# Editing a nanobody against ribonuclease VapC

The target, bacterial ribonuclease VapC: MANTAIHLDTCFLIRALVPGTEQDRRLRQWLREGQPLCMTSIAWTEFLCGPLKPEELVLAEQIVTVRIDYSEQDARRAAEFFNATGRRRGTLADCMIAASARERGAALVTMNVQDFQCFESFGLKLA

The starting nanobody, numbered sequentially along its chain: DVQLVESGGGLVQPGGSLRLSCAASESNFEDYSMAWYRQGPGEQRELVAVIYWIGVPYYADSVKGRFTISRDNAKNMVYLLMSNLRPEDTAVYYCNRYRGEPWGQGTQVTVSS

Every structure and outcome here is a computed prediction, and none rests on measured binding.

## Round 1: Y58D

What happens when aspartate replaces the binder's Y58, in CDR2?

Prediction: The design ranks far worse than the starting sequence, which remains the reference, the best design so far. Y58 rests against target P54, E55 and V58, whereas the variant cannot be placed reliably. Removing a broad ring and adding negative charge near E55 may both hurt.

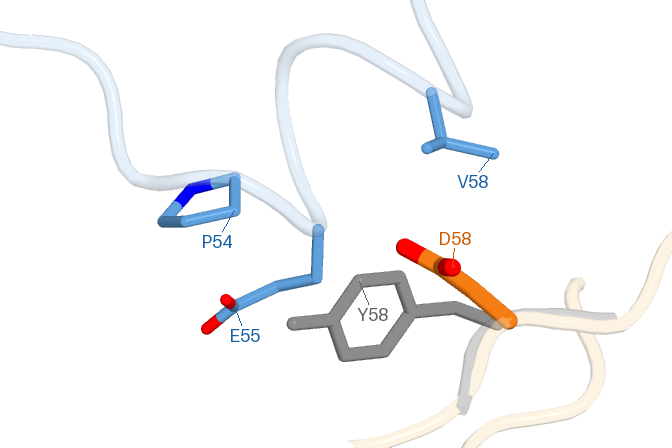
Y58D laid onto the earlier pose, with the old side chain gray, the new one orange and target P54, E55 and V58 blue. Each close-up shows one of several predicted models, with close polar atoms joined by dashes; the description keeps to bonds found in a majority of the models.

## Round 2: Y52D

How does aspartate fare at another CDR2 tyrosine, Y52?

Prediction: Modelled affinity falls sharply, so Y52 stays. The tyrosine hydrogen-bonds to the backbone of target E55 and lies against target L59. With aspartate no convincing complex emerges, perhaps because a short, charged group cannot cover the leucine.

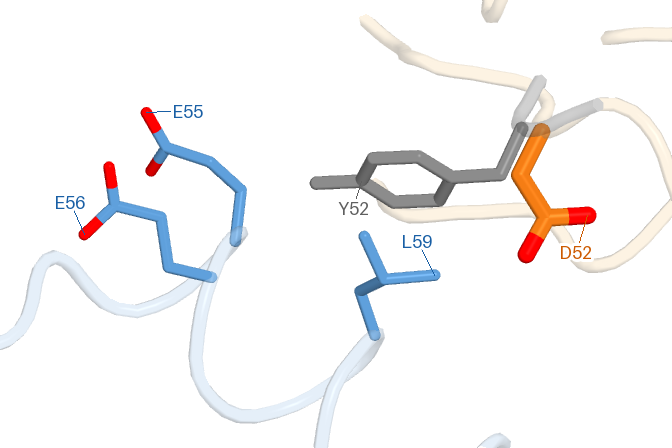
Y52D superimposed on the earlier pose, beside target E55, E56 and L59.

## Round 3: D31A/V56T

What follows from pairing alanine at CDR1 position 31 with threonine at CDR2 position 56?

Prediction: The pair is far inferior by the score and is dropped. In the reference, D31 has a backbone hydrogen bond with target R28, and V56 touches target Q62. The variant's placement is uncertain, and the loss of an acid cannot be separated from the gain of a hydroxyl.

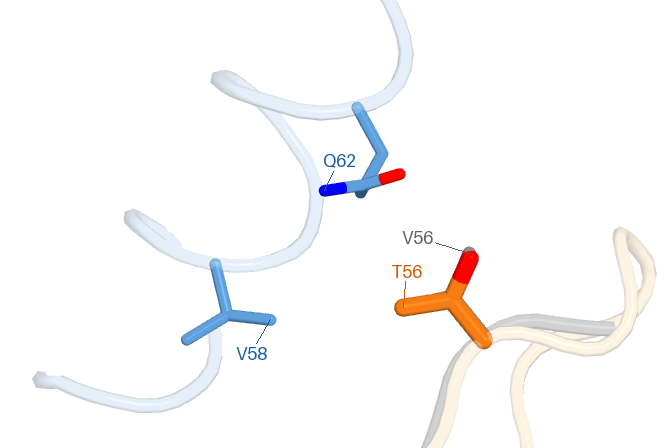
V56T laid onto the earlier pose, with target V58 and Q62.

## Round 4: V56N

Does asparagine suit binder position 56?

Prediction: It ranks better, and V56N enters the reference. Asparagine keeps valine's contact with target Q62 and adds a hydrogen bond to it, a plausible source of the gain, since amides pair readily. Elsewhere, binder Y52 and Y98 pick up contacts with target V58 and E56, respectively, while binder I54 leaves target L59.

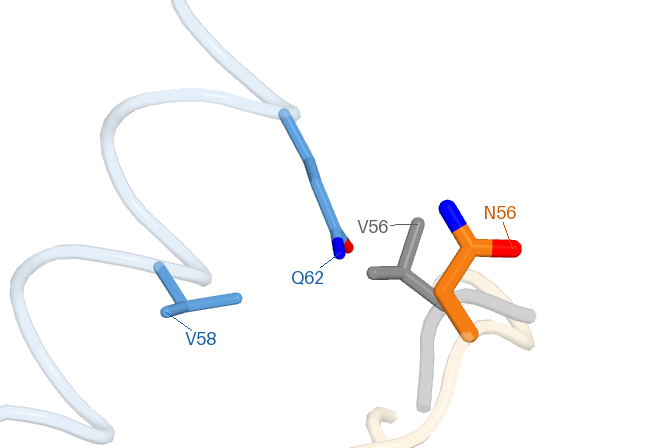
V56N with target V58 and Q62.

## Round 5: Y58E

What does glutamate, one carbon longer than aspartate, do in place of binder Y58?

Prediction: Computed affinity falls steeply, and the edit is discarded. The ring that covers target P54, E55 and V58 is gone, and no dependable pose is found. Extra reach apparently does not make an acid fit this partly nonpolar, partly acidic patch.

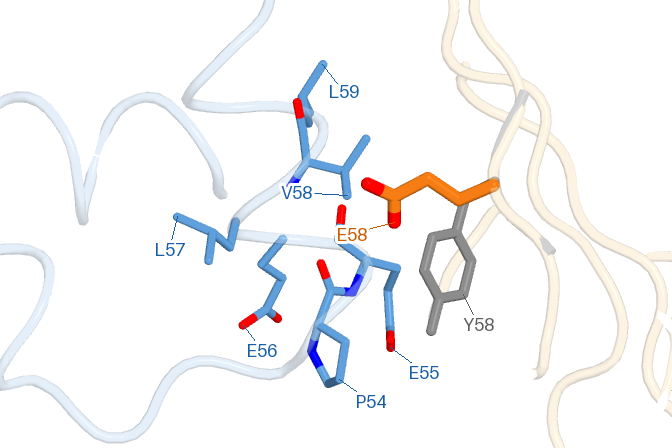
Y58E overlaid on the earlier pose, with target residues P54 through L59.

## Round 6: Y58H

Can histidine stand in for the binder's Y58?

Prediction: The variant ranks far worse, leaving the reference unchanged. Although histidine is aromatic, the binding arrangement becomes uncertain. Its smaller, more polar ring may cover target P54, E55 and V58 less well than tyrosine does.

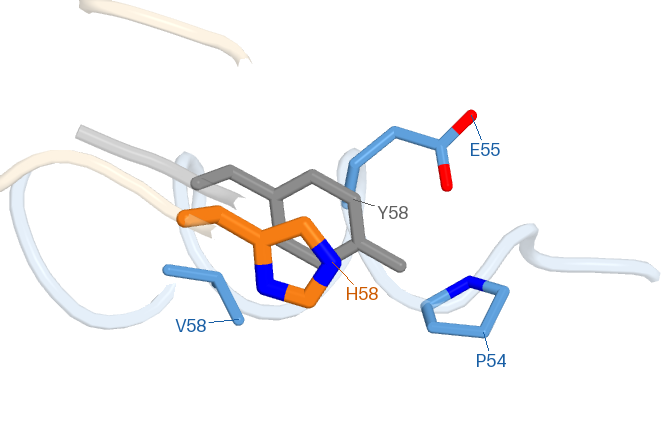
Y58H near target P54, E55 and V58.

## Round 7: P57E

What if P57, in the binder's CDR2, becomes glutamate?

Prediction: The ranking is about level, and P57 is retained. Proline has no steady partner, and glutamate only grazes target V58, which may explain the tolerance. Binder I54 gains contact with target Q62 and I63, while binder Y58 loses target V58 and binder Y98 loses its hydrogen bond and packing with target E56.

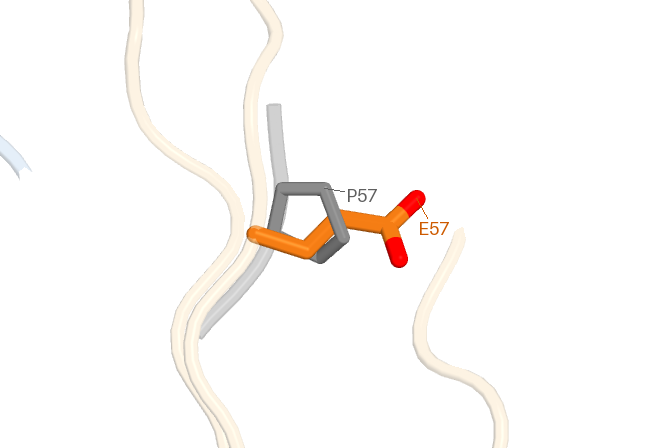
P57E, with no target residue near enough to draw.

## Round 8: Y52F

How does the binder respond when Y52 loses its hydroxyl?

Prediction: Y52F is superior by the score and is carried forward. Tyrosine hydrogen-bonds to the target's E55 backbone and touches V58, L59 and Q62. Phenylalanine gives up that bond and Q62, lying against E55, V58 and L59. The ring seems to be what counts, and the hydrogen bond may not repay the cost of taking a hydroxyl out of water.

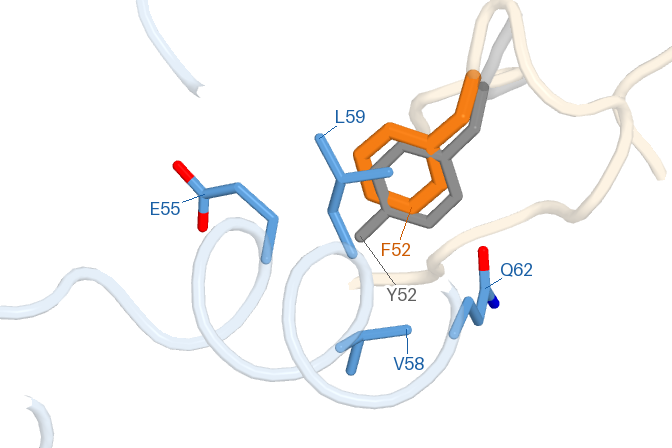
Y52F among target E55, V58, L59 and Q62.

## Round 9: D31E

Does lengthening the acid at CDR1 position 31 matter?

Prediction: Expected affinity is essentially unchanged, so D31 stays. Both residues make a backbone hydrogen bond with target R28, an interaction that probably depends little on side-chain length.

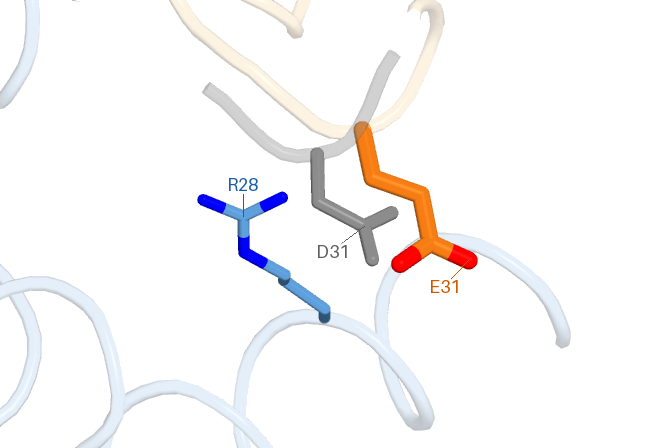
D31E beside target R28.

## Round 10: D31W/W53Y

What comes of placing tryptophan at binder position 31 while CDR2's W53 becomes tyrosine?

Prediction: This design ranks far worse and is set aside. In the reference, W53 spans target L27, R28 and L31, and D31 makes its backbone bond with R28. The variant has no trustworthy pose. A smaller ring at 53 or added bulk at 31 could be responsible.

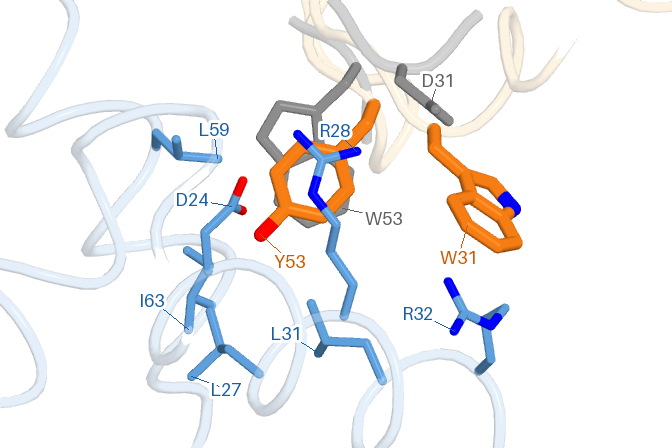
D31W/W53Y with nearby target residues, including L27, R28 and L31.

## Round 11: Y58L

Is leucine, nonpolar but ringless, a substitute for binder Y58?

Prediction: By the score it is far inferior, and tyrosine remains. The fit against target P54, E55 and V58 gives way to an uncertain placement, suggesting that hydrophobicity alone cannot replace a broad, flat ring.

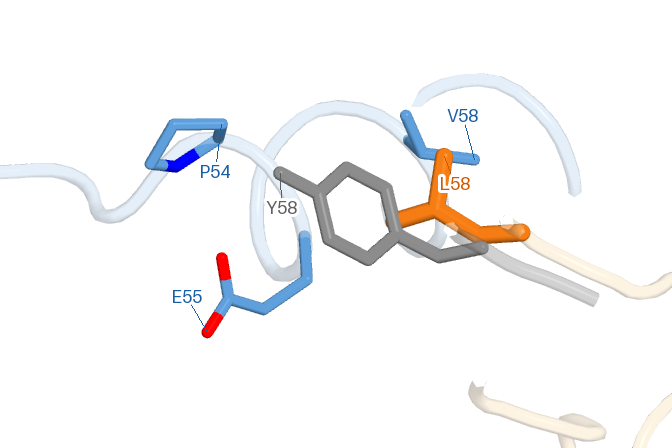
Y58L with target P54, E55 and V58.

## Round 12: N56H/Y58L

What if histidine at binder position 56 accompanies that leucine?

Prediction: Modelled affinity falls far below the reference's, and neither edit is kept. H56 touches target Q62, as N56 does, while L58 reaches target E55 and V58 but misses P54. Binder D31 gains a salt bridge to target R28, and binder W53 meets target I63. Since Y58L alone does badly, it is the likelier cause.

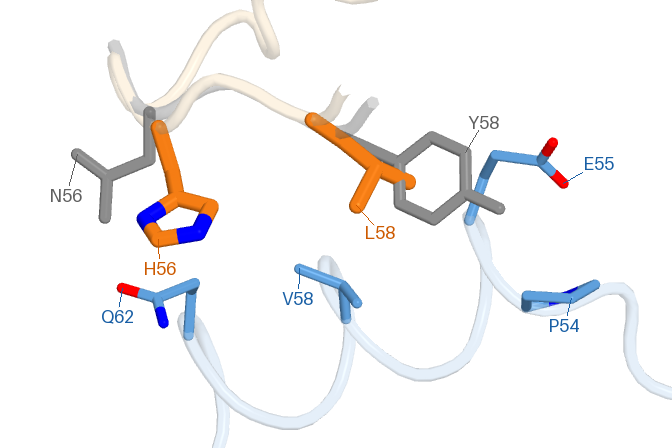
N56H/Y58L near target P54, E55, V58 and Q62.

## Round 13: Y58N

How does a neutral amide, asparagine, perform at binder position 58?

Prediction: It ranks far worse, so the reference stands. Of tyrosine's target partners, asparagine keeps E55 but loses P54 and V58. Binder F52, W53 and N56 also lose packing against target V58, L27 and Q62, respectively. A salt bridge from binder D31 to target R28 and a backbone hydrogen bond between N56 and Q62 appear, but seemingly cannot compensate.

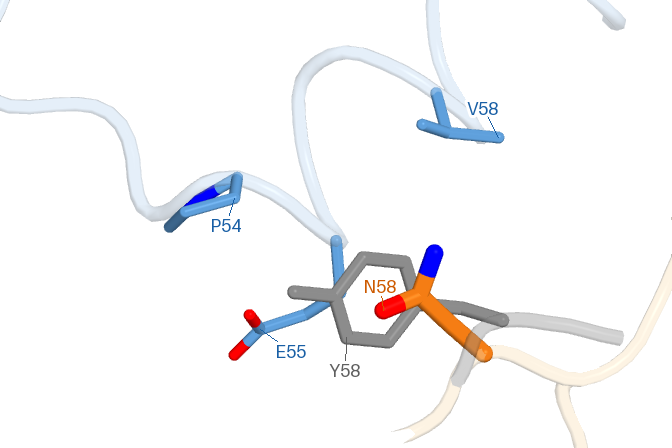
Y58N beside target P54, E55 and V58.

## Round 14: F52L

Can leucine take over from the binder's F52?

Prediction: A large fall in computed affinity leaves F52 in place. Phenylalanine covers target E55, V58 and L59, whereas the leucine variant finds no reliable position. Together with Y52D, this suggests a need for an aromatic ring.

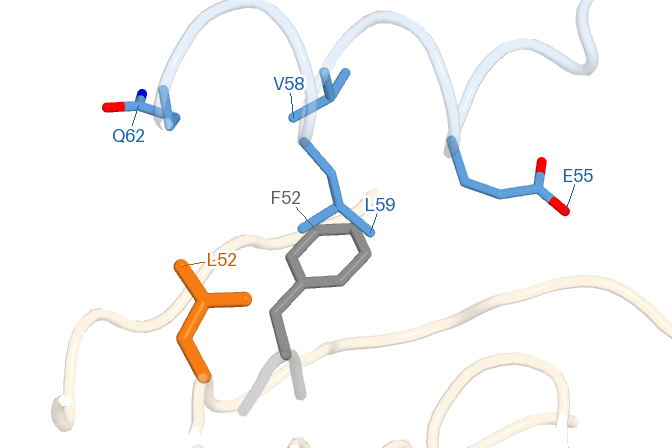
F52L with target E55, V58, L59 and Q62.

## Round 15: R99E

What does reversing the charge at CDR3 position 99 do?

Prediction: Expected affinity rises, and R99E joins the reference. Arginine forms a salt bridge with target E56, while glutamate forms one with target K53, a like charge that sits near R99 in the starting design. Pairing with the lysine apparently outweighs the new proximity to the target's acidic E55 and E56.

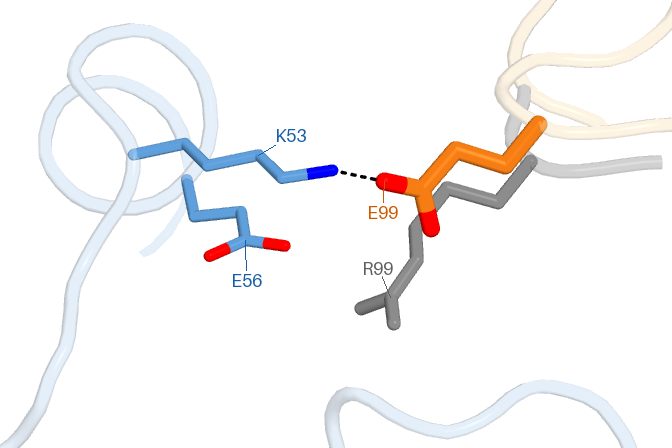
R99E with target K53 and E56.

## Round 16: F52Y

With E99 present, what is the effect of restoring tyrosine at binder position 52?

Prediction: The design ranks worse, and F52 is kept. Tyrosine trades packing on target E55 for the bond to its backbone, keeps V58 and L59, and regains Q62. Binder Y98 also touches and hydrogen-bonds to target E56. These added contacts do not explain the decline, though it agrees with round 8.

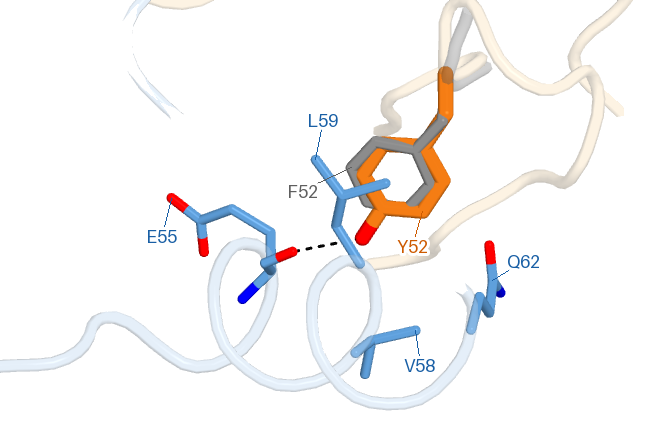
F52Y among target E55, V58, L59 and Q62.

## Round 17: N56A/P57I

What happens when CDR2 takes alanine at 56 and isoleucine at 57?

Prediction: The pair is superior by the score and becomes the reference. A56 touches target Q62, as N56 does, and I57, like the reference's proline, only brushes target V58. Binder I54 gains target I63, while binder F52 loses V58. The hydrogen bond from round 4 is already absent in the preceding reference, so removing the amide may cost little. The loop may settle differently, but neither edit can be credited alone.

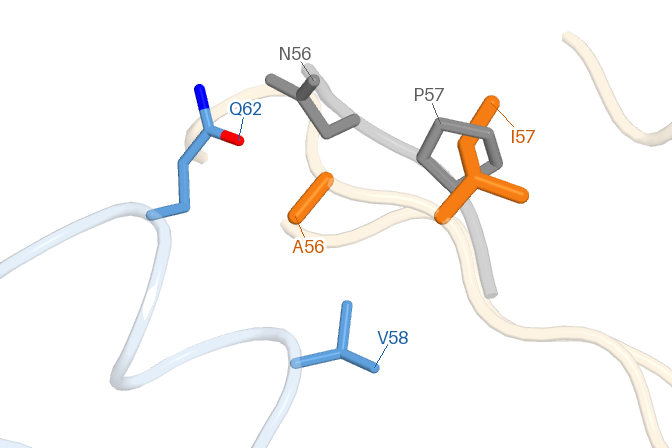
N56A/P57I beside target V58 and Q62.

## The resulting design

The best design carries Y52F/V56A/P57I/R99E relative to the start. It ranks far better than the start, and its interface is predicted with confidence.

Its sequence: DVQLVESGGGLVQPGGSLRLSCAASESNFEDYSMAWYRQGPGEQRELVAVIFWIGAIYYADSVKGRFTISRDNAKNMVYLLMSNLRPEDTAVYYCNRYEGEPWGQGTQVTVSS

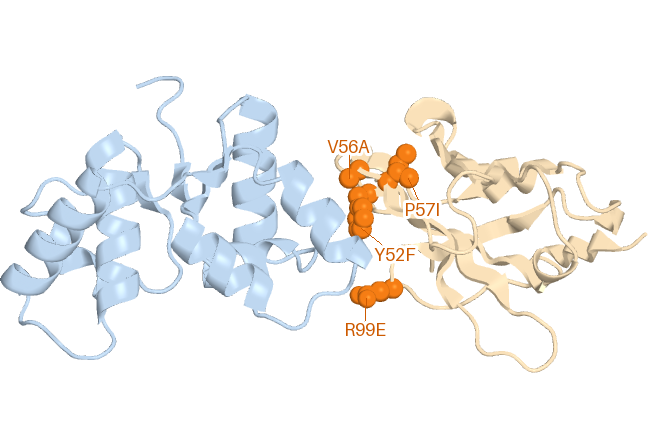
The whole final complex, with the target pale blue, the binder pale orange and side chains that differ from the start as orange spheres.

## What VapC wants from a binder

The predictions favor aromatic CDR2 residues against the target helix running from P54 to I63. Binder position 58 prefers tyrosine to every replacement tried, and position 52 prefers phenylalanine to tyrosine, despite the lost hydrogen bond. In CDR3, they favor glutamate at 99, paired with target K53.

Binder W53 covers target L27, R28 and L31, binder I54 meets target Q62 and I63, and framework L47 and CDR3 Y98 flank target E55, with Y98 hydrogen-bonding to it. None of these is edited alone, so their individual importance is unknown.

There is more latitude at the binder's other edited positions: 31 accepts either acid, 57 tolerates glutamate, and 56 does well as asparagine, or better as alanine alongside I57.

The predictions argue against aspartate, glutamate, histidine, leucine or asparagine at 58, aspartate or leucine at 52, and the pairs D31A/V56T and D31W/W53Y. Above all, they favor keeping the rings at 52 and 58.